Side-chain recognition between a minibinder and a streptococcal protein

The target was an integrative and conjugative element protein from Streptococcus, or possibly one domain of it: MTQFQVRISGEAAYYLRMLKEKYETSEGINITKATILTRAFQNSKTVTNWTKVVQDNSISLKNIYPVEEKELKLNVALSDEVAEGIKKYKEILPSATNTQSVTLGICVKFLLKAELMTQLNHDISEPEKDFDKKFSILEKQLLEIVAPVNHKLLSDTIWNFKNNFIK

The starting design was a 72-residue minibinder with two helices: SNISDKEFRRRVKAARPRVAKLYQTYGTFKRRVERLAAGAGARDMKRLKRLLGDAKNMTNQMIPIVKDKVRQ

Folding the sequences together gives this model.
Amino acid sequence: MTQFQVRISGEAAYYLRMLKEKYETSEGINITKATILTRAFQNSKTVTNWTKVVQDNSISLKNIYPVEEKELKLNVALSDEVAEGIKKYKEILPSATNTQSVTLGICVKFLLKAELMTQLNHDISEPEKDFDKKFSILEKQLLEIVAPVNHKLLSDTIWNFKNNFIK
Amino acid sequence: SNISDKEFRRRVKAARPRVAKLYQTYGTFKRRVERLAAGAGARDMKRLKRLLGDAKNMTNQMIPIVKDKVRQ
């Protein structure tokens, strides 16, 4: 076990509170911050598009209470696998955030955000992957019907449908 | 975790524009595909009808997901 210490934003603290409430309501037992972060990391392995996670606006932040400075420090015991795995997101997330680098606190924030999105929109993450396959099959079959001169317009039409579908 | 009936109705009303947009998006897609496939033979028109039905079913599958977000 590794003592994992990180400064987090009020936004990340809010995601942590929401996840704690959802897990405890669903499972009927106390759920620790270490367990929440471990689950967020393990489930992050199914996330295929971090840009969507970063750019998501579906989670309202209007009711974030002011937090005390001490609430912005996260200090939990994690397995070495989880602690190292979270740190490796410093290599993945900069491209999704369009930045040169991200802090460990930002890695924690987006892991918690992705997990909260999954808990609130479980079918969107799984259906999004399933929907991607369905859209590919749909496009392939429509291309067999539509004249070649119209293939670009068809692909644009499917792309617009797909993108409005997700948002 | 249990919400009042009044709060549930408020959240359903807040989701209406998004559900309507899903159907509007499907309708726009259907019209454009039908236009791009104009002149197709009878077999291809039967296939097109089936494929547009598949796309409509995908749209219908999103409605519970949108409503779930409102309930959260």

The site was a largely helical, hydrophobic surface running from target Phe131, Phe161 and Phe165 to Leu142, Val146 and Leu154. The binder covered it with Phe29 and Leu36 from helix 1 and Leu51, Met58 and Met62 from helix 2, while its Arg18, Arg47 and Gln61 added polar contacts.

All structures and binding outcomes here were computed, with no measured affinities behind them. Each trial altered the template, meaning the best design so far, and its substitutions were carried forward only if predicted binding improved.

Trial 1 made Val12Leu+Ile65Thr+Asp68Ala, and predicted binding was essentially unaffected. Position 12 lay in helix 1, and positions 65 and 68 late in helix 2. The binder shifted on the target, but none of these residues made a lasting contact before or after.

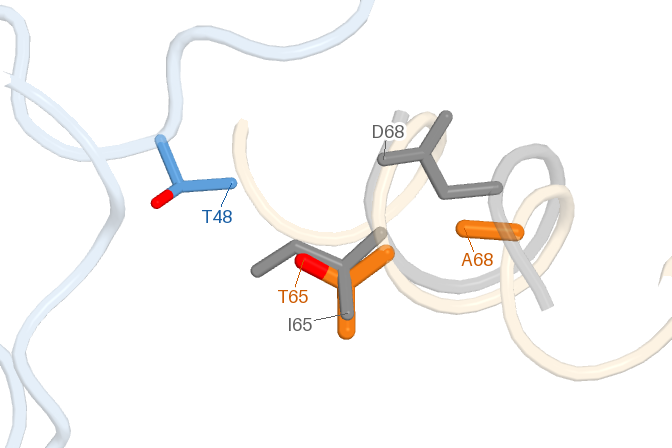
Ile65Thr and Asp68Ala are shown near target Thr48, with old side chains in gray, new ones in orange and the target in blue. Here and below, any dashes link polar atoms that lie close in one sampled model; a bond that most other predictions lack is treated as absent in the text.

In trial 2, Val12Leu+Ile65Thr+Lys69Arg left the modelled hold on the target about as it was. Arginine preserved the positive charge at position 69 of helix 2. The binder again moved without bringing any substituted residue into steady contact.

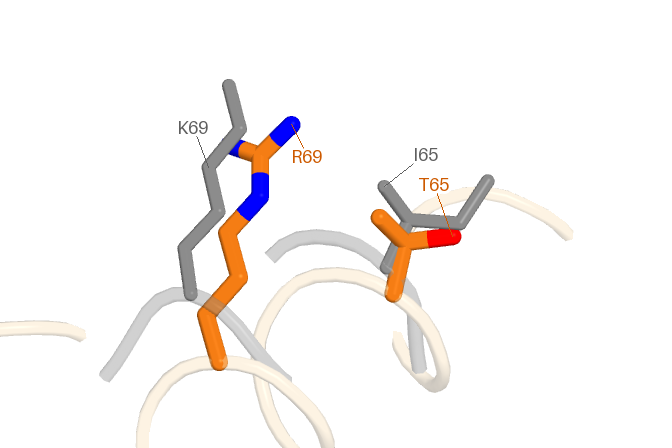
Lys69Arg and Ile65Thr are shown, with no target residue near enough to draw.

With Phe29Leu+Met58Phe+Met62Thr, trial 3 ranked far below the template in predicted binding. Binder Phe29 had lain against target Leu138, Thr157, Ile158 and Phe161, whereas the smaller leucine reached only Phe161. As the binder shifted, position 58 lost target Phe165 and position 62 lost Phe131. Thinner coverage of the hydrophobic surface probably explained the loss, although no substitution could be singled out.

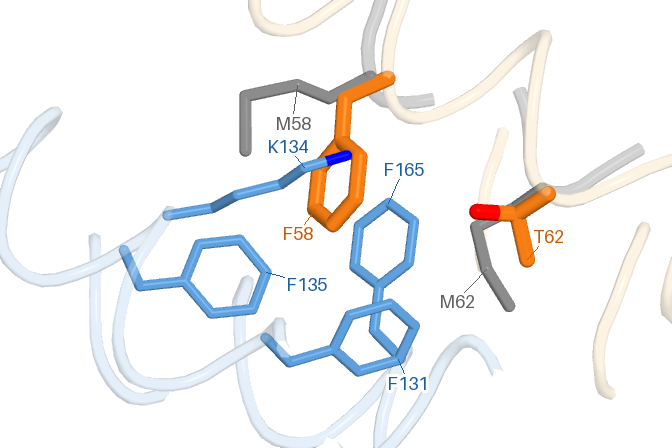
Met58Phe and Met62Thr are shown with target Phe131, Lys134, Phe135 and Phe165.

Computed affinity was reduced after Leu36Ile+Asp68Ser+Lys69Tyr in trial 4. Isoleucine met the same target residues as leucine, Val146, Asn150, Leu153 and Leu154, while binder positions 68 and 69 stayed out of contact. Branching nearer the backbone may have suited the helix or the pocket less well, but the contacts gave no clear explanation.

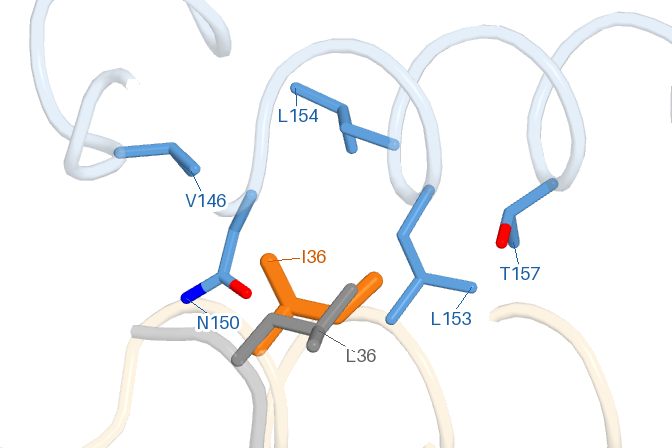
Leu36Ile is shown with target Val146, Asn150, Leu153, Leu154 and Thr157.

The Leu36Arg+Arg50Glu+Met58Ile variant of trial 5 was predicted to underperform the template by a wide margin. It could not be placed reliably on the target, so its contacts were unknown. Binder Arg50 had only grazed target Gln141, but Leu36 and Met58 had occupied mostly nonpolar surroundings. The cost of burying a charge at position 36 was one plausible cause.

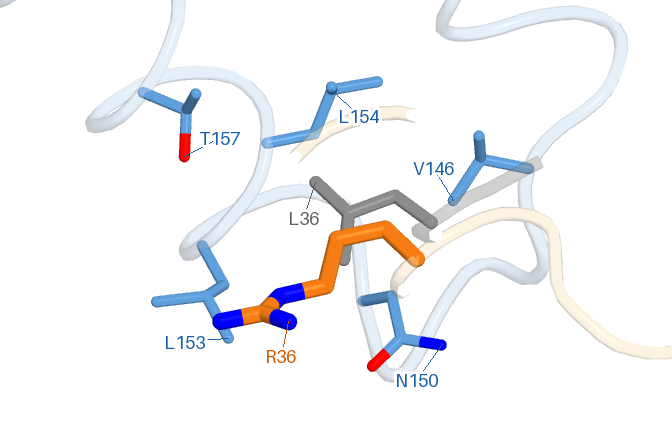
Leu36Arg is shown beside target Val146, Asn150, Leu153 and Leu154.

Carrying Leu36Tyr+Asp44Leu+Met62Phe, the design of trial 6 was expected to bind more weakly than the template. Tyrosine kept the leucine's neighbours and hydrogen-bonded to target Thr157 and, through its backbone, Asn150. Binder positions 44 and 62 also kept their partners. Elsewhere, binder Phe29 lost target Leu138 and binder Met58 lost Phe165, suggesting that the bulkier side chains were accommodated at the expense of existing packing.

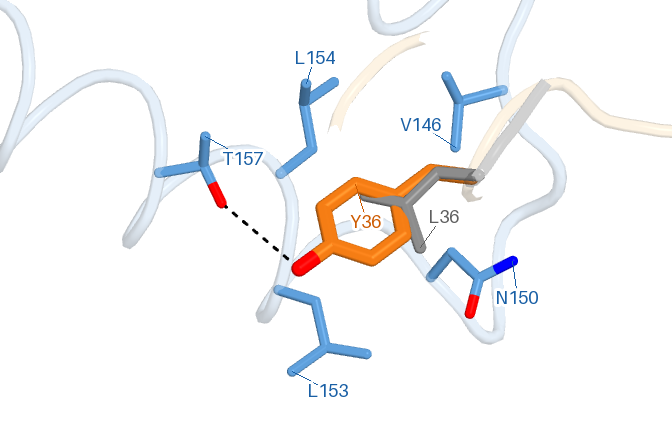
Leu36Tyr is shown with target Val146, Asn150, Leu153, Leu154 and Thr157.

Trial 7 made Leu22Ile+Tyr26Phe+Leu36Lys, and the result was far poorer predicted binding. No dependable bound arrangement emerged. The substitutions at binder positions 22 and 26, which had touched target Phe165 and Phe161 respectively, were conservative. Suspicion therefore fell again on a charge at position 36.

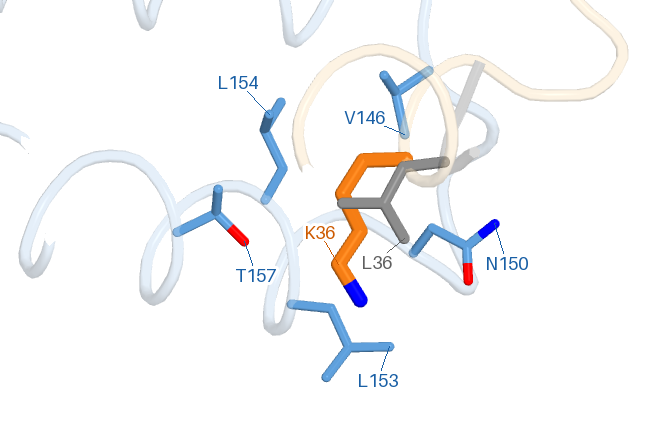
Leu36Lys is overlaid on the template complex near target Val146, Asn150, Leu153 and Leu154.

In trial 8, Arg18Val+Thr25Ser+Leu36Arg left the modelled hold far looser, and the binder's placement was again uncertain. Valine could not reproduce the hydrogen bond from binder Arg18 to the backbone of target Lys167, and serine offered less surface to target Phe161 and Asn164. Three variants with different accompanying substitutions now suggested that position 36 did not tolerate a positive charge.

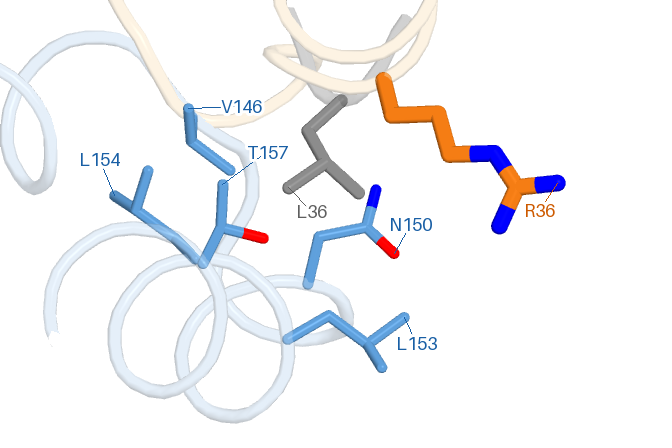
Leu36Arg is overlaid on the template complex near target Val146, Asn150, Leu153 and Leu154.

With Gln61Glu+Ile65Val+Lys69Arg, trial 9 ranked alongside the template in predicted binding. Binder Glu61 replaced a hydrogen bond to target Lys134 with a salt bridge and touched Phe131. Binder Arg69 gained a salt bridge to target Glu128, while position 65 remained free. The new ion pairs brought no evident net benefit, perhaps because water competes well for surface charges.

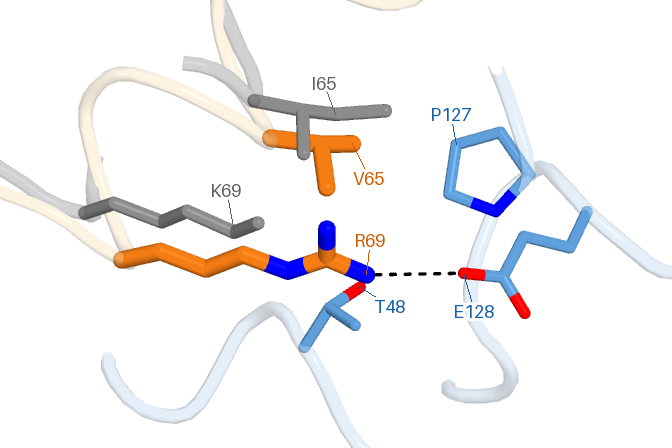
Lys69Arg and Ile65Val are shown with target Thr48, Pro127 and Glu128.

Computed affinity was about unchanged after Leu51Ile+Asn60Asp+Lys69Arg in trial 10. Isoleucine, the same size as leucine, preserved the packing against target Leu138, Gln141 and Leu142. Binder Arg69 hydrogen-bonded to the backbone of target Ile166, and position 60 had no partner in either form. The starting design remained the template.

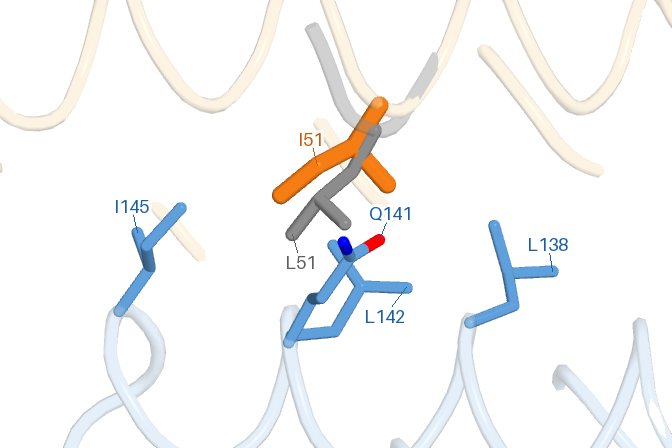
Leu51Ile is shown with target Leu138, Gln141, Leu142 and Ile145.

The Ile65Thr+Asp68Ala+Arg71Met variant of trial 11 was predicted to outperform the template greatly, and it became the new template. The binder shifted, and these previously idle positions of helix 2 engaged a further part of the target. Binder Met71 settled against target Phe41, Lys88, Tyr89 and Ile92, a largely hydrophobic patch that presumably suited methionine better than arginine. Binder Thr65 hydrogen-bonded to the backbone of target Thr48 and touched Pro127, while binder Ala68 rested against Thr48. The binder's amino terminus also reached target Glu81 and Lys88.

Ile65Thr and Asp68Ala had brought no gain alongside Val12Leu in trial 1. That pointed to Arg71Met as the deciding substitution, although it may have needed the other two.

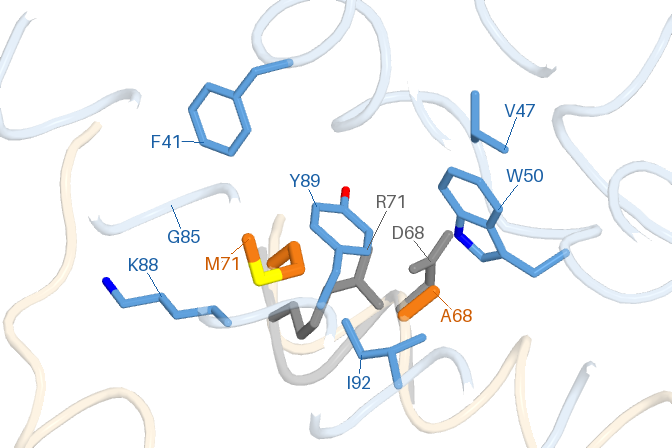
Arg71Met and Asp68Ala are shown with target Phe41, Val47, Trp50, Lys88, Tyr89 and Ile92.

Carrying Phe8Tyr+Ala55Phe+Thr59Lys, the design of trial 12 was expected to bind more weakly than the new template. Binder Ala55 had touched only target Phe161, and phenylalanine added Phe135, Leu138 and Leu142, while the new lysine met Phe165. However, position 8 lost target Glu91, and binder Leu36, Leu51 and Met71 lost Val146, Leu138 and Phe41 respectively. A large ring in the middle of the interface may have crowded out other contacts.

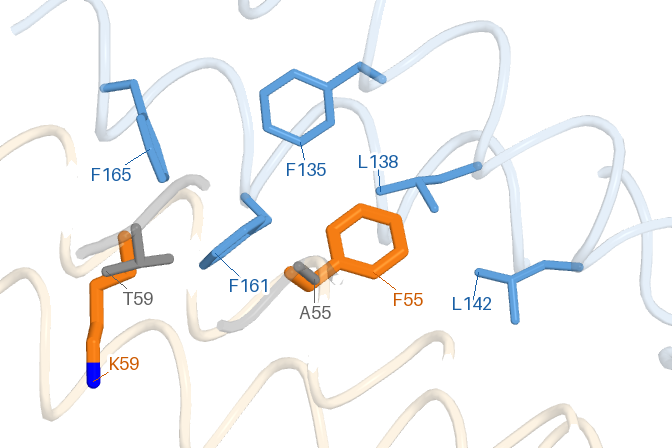
Ala55Phe and Thr59Lys are shown with target Phe135, Leu138, Leu142, Phe161 and Phe165.

Trial 13 made Arg18His+Leu51Val+Lys67Leu, and predicted binding was far poorer. Histidine lost the arginine's hydrogen bonds to the backbone of target Asn164 and Lys167. Leucine at position 67 lost the bond to target Ser95 and only brushed Ile92. Valine kept the partners of binder Leu51, though with less bulk to offer them. Any of the three could have contributed.

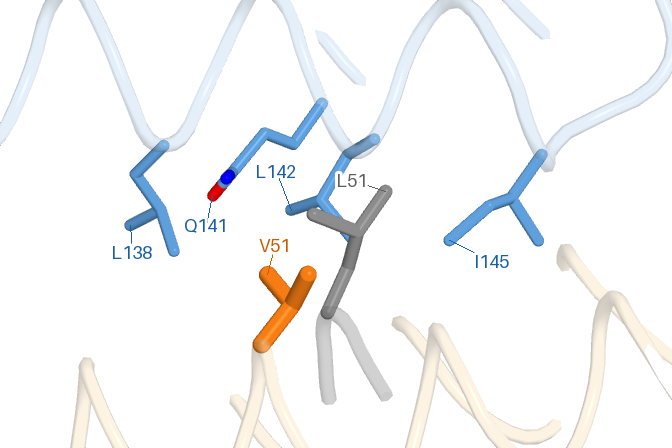
Leu51Val is shown with target Leu138, Gln141, Leu142 and Ile145.

In trial 14, Thr25Ile+Leu48Ala+Met58Trp left the modelled hold looser. Isoleucine lacked the hydroxyl with which binder Thr25 could bond to target Asn164, and binder Arg18 also lost its bonds to the target backbone. Tryptophan added target Leu138 to the methionine's contacts, and position 48 stayed marginal. The extra packing apparently did not repay the lost polar interactions.

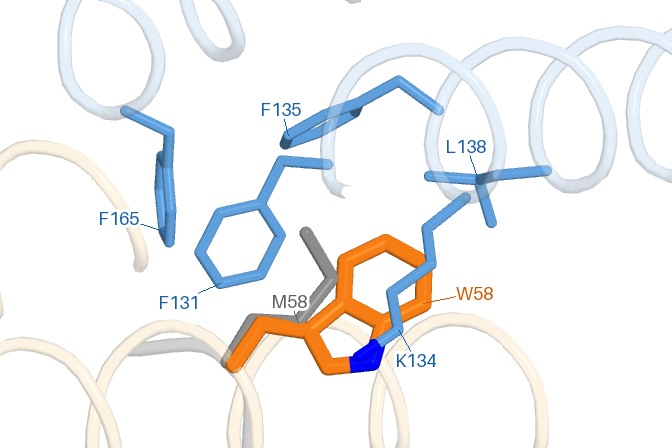
Met58Trp is shown with target Phe131, Lys134, Phe135, Leu138 and Phe165.

With Arg18Met+Arg47Glu+Ala68Leu, trial 15 ranked far below the template in predicted binding. Position 18 disengaged, and the charge reversal at position 47 removed a salt bridge to target Glu144. Leucine at position 68 reached beyond target Thr48 to Trp50 and Ile92, but any benefit was probably outweighed by the loss of the arginines.

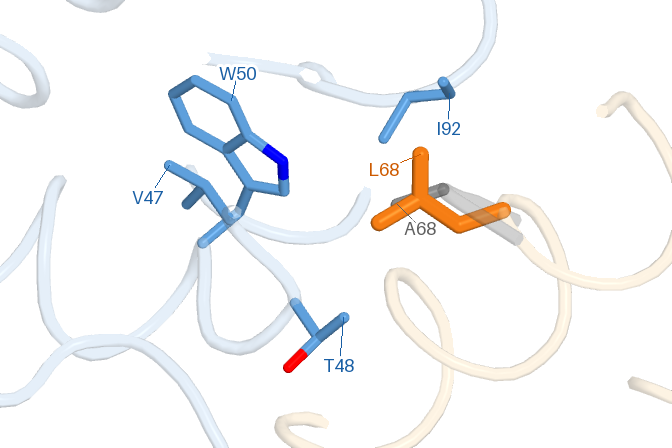
Ala68Leu is shown with target Val47, Thr48, Trp50 and Ile92.

Computed affinity improved after Val12Leu+Asn60Asp+Lys69Arg in trial 16, and this variant became the template. The longer Leu12 of the binder lay against target Glu91, which valine had scarcely reached. Binder Arg69 turned the lysine's glancing contacts into packing against target Thr48 and a salt bridge with Glu128. Position 60 remained free. Each substitution had appeared in earlier neutral trials, which suggested that the benefit depended on the arrangement adopted in trial 11.

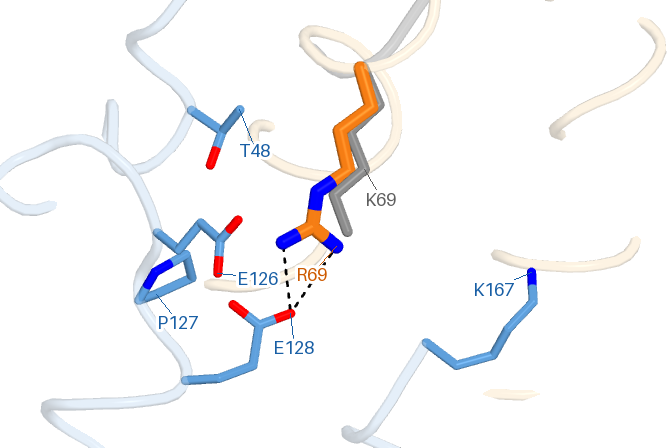
Lys69Arg is shown with target Thr48, Glu126, Pro127, Glu128 and Lys167.

The Arg18Lys+Thr65Ile+Ala68Ser variant of trial 17 was predicted to underperform this template. Lysine lost the arginine's hydrogen bonds to target Asn164, so charge alone seemed insufficient there. Isoleucine added contact with target Phe131 but gave up the bond to the backbone of Thr48, which the new serine only skimmed. The salt bridge from binder Arg69 also disappeared.

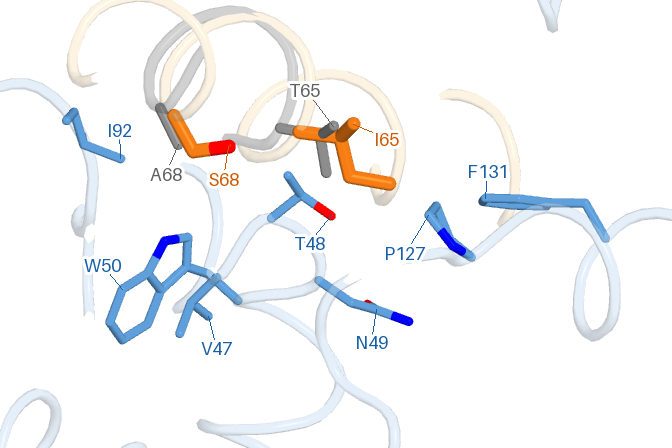
Thr65Ile and Ala68Ser are shown with target Val47, Thr48, Trp50, Ile92, Pro127 and Phe131.

Carrying Leu51Val+Ile63Ala+Thr65Ile, the design of trial 18 was expected to bind far more weakly than the template. Position 65 again lost its hydrogen bond, and alanine at position 63 retained little of the contact with target Ser95. Valine kept the leucine's partners, but binder Asp44 parted from target Ile145, as in trial 13. Since isoleucine had been tolerated at position 51, valine may have been too small, although it was never tested alone.

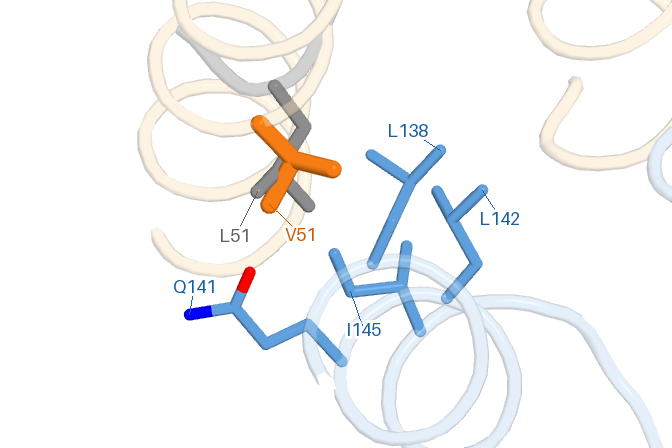
Leu51Val is shown beside target Leu138, Gln141, Leu142 and Ile145.

Trial 19 made Ser1Tyr+Tyr26Val+Arg32Leu, and the outcome was far poorer predicted binding. The terminal tyrosine engaged target Lys45 and Glu81, which serine had hardly touched. Positions 26 and 32 still met target Phe161 and Thr157 respectively. Along helix 2, binder Gln61, Met62 and Ala68 lost some packing, though Gln61 gained hydrogen bonds. These mixed changes did not explain so large a decline.

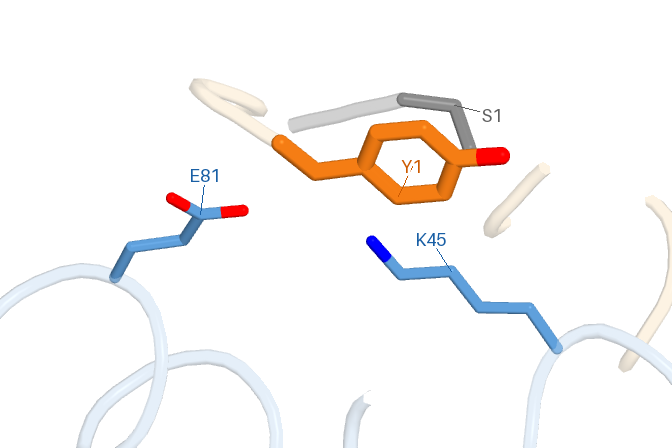
Ser1Tyr is shown with target Lys45 and Glu81.

The best design overall came from trial 16. It carried Val12Leu+Asn60Asp+Ile65Thr+Asp68Ala+Lys69Arg+Arg71Met and was predicted to bind far better than the start: SNISDKEFRRRLKAARPRVAKLYQTYGTFKRRVERLAAGAGARDMKRLKRLLGDAKNMTDQMIPTVKARVMQ

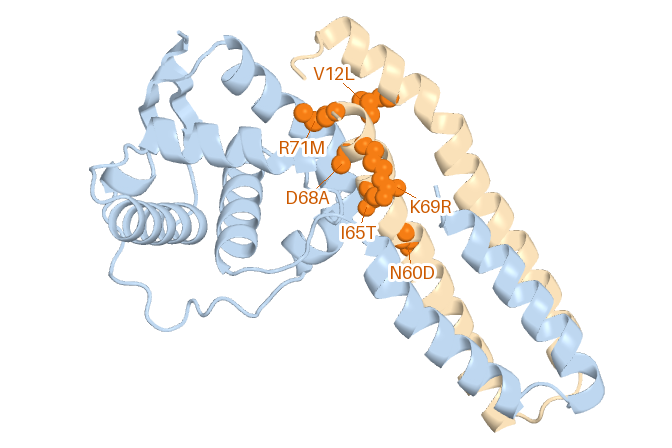
The final complex is shown with the target in pale blue, the binder in pale orange and the side chains that differ from the start as orange spheres.

Because substitutions were always made in groups, the preferences of single positions remained inferences. The predictions favored a closely fitted hydrophobic core on the binder: an aromatic ring at 29 against target Ile158 and Phe161, leucine at 36, leucine or isoleucine at 51, a small residue at 55, and flexible methionines at 58 and 62 against the target's phenylalanines. They also favored extending the interface along helix 2, with methionine at 71 on the patch around target Phe41 and Tyr89, threonine at 65 bonded to the backbone of target Thr48, and alanine at 68. In that setting, leucine at 12 and arginine at 69 accompanied a further gain.

Around this core, the predictions favored keeping the polar contacts of binder Arg18 and Thr25 with target Asn164, binder Arg47 with target Glu144, and binder Lys67 with target Ser95. They disfavored a positive charge at 36, charge reversal at 47, any tested replacement of Arg18, smaller side chains at 26, 29, 51 or 63, and large rings at 55, 58 or 62. Added contact tended to help predicted binding only when the existing packing and polar bonds largely survived it.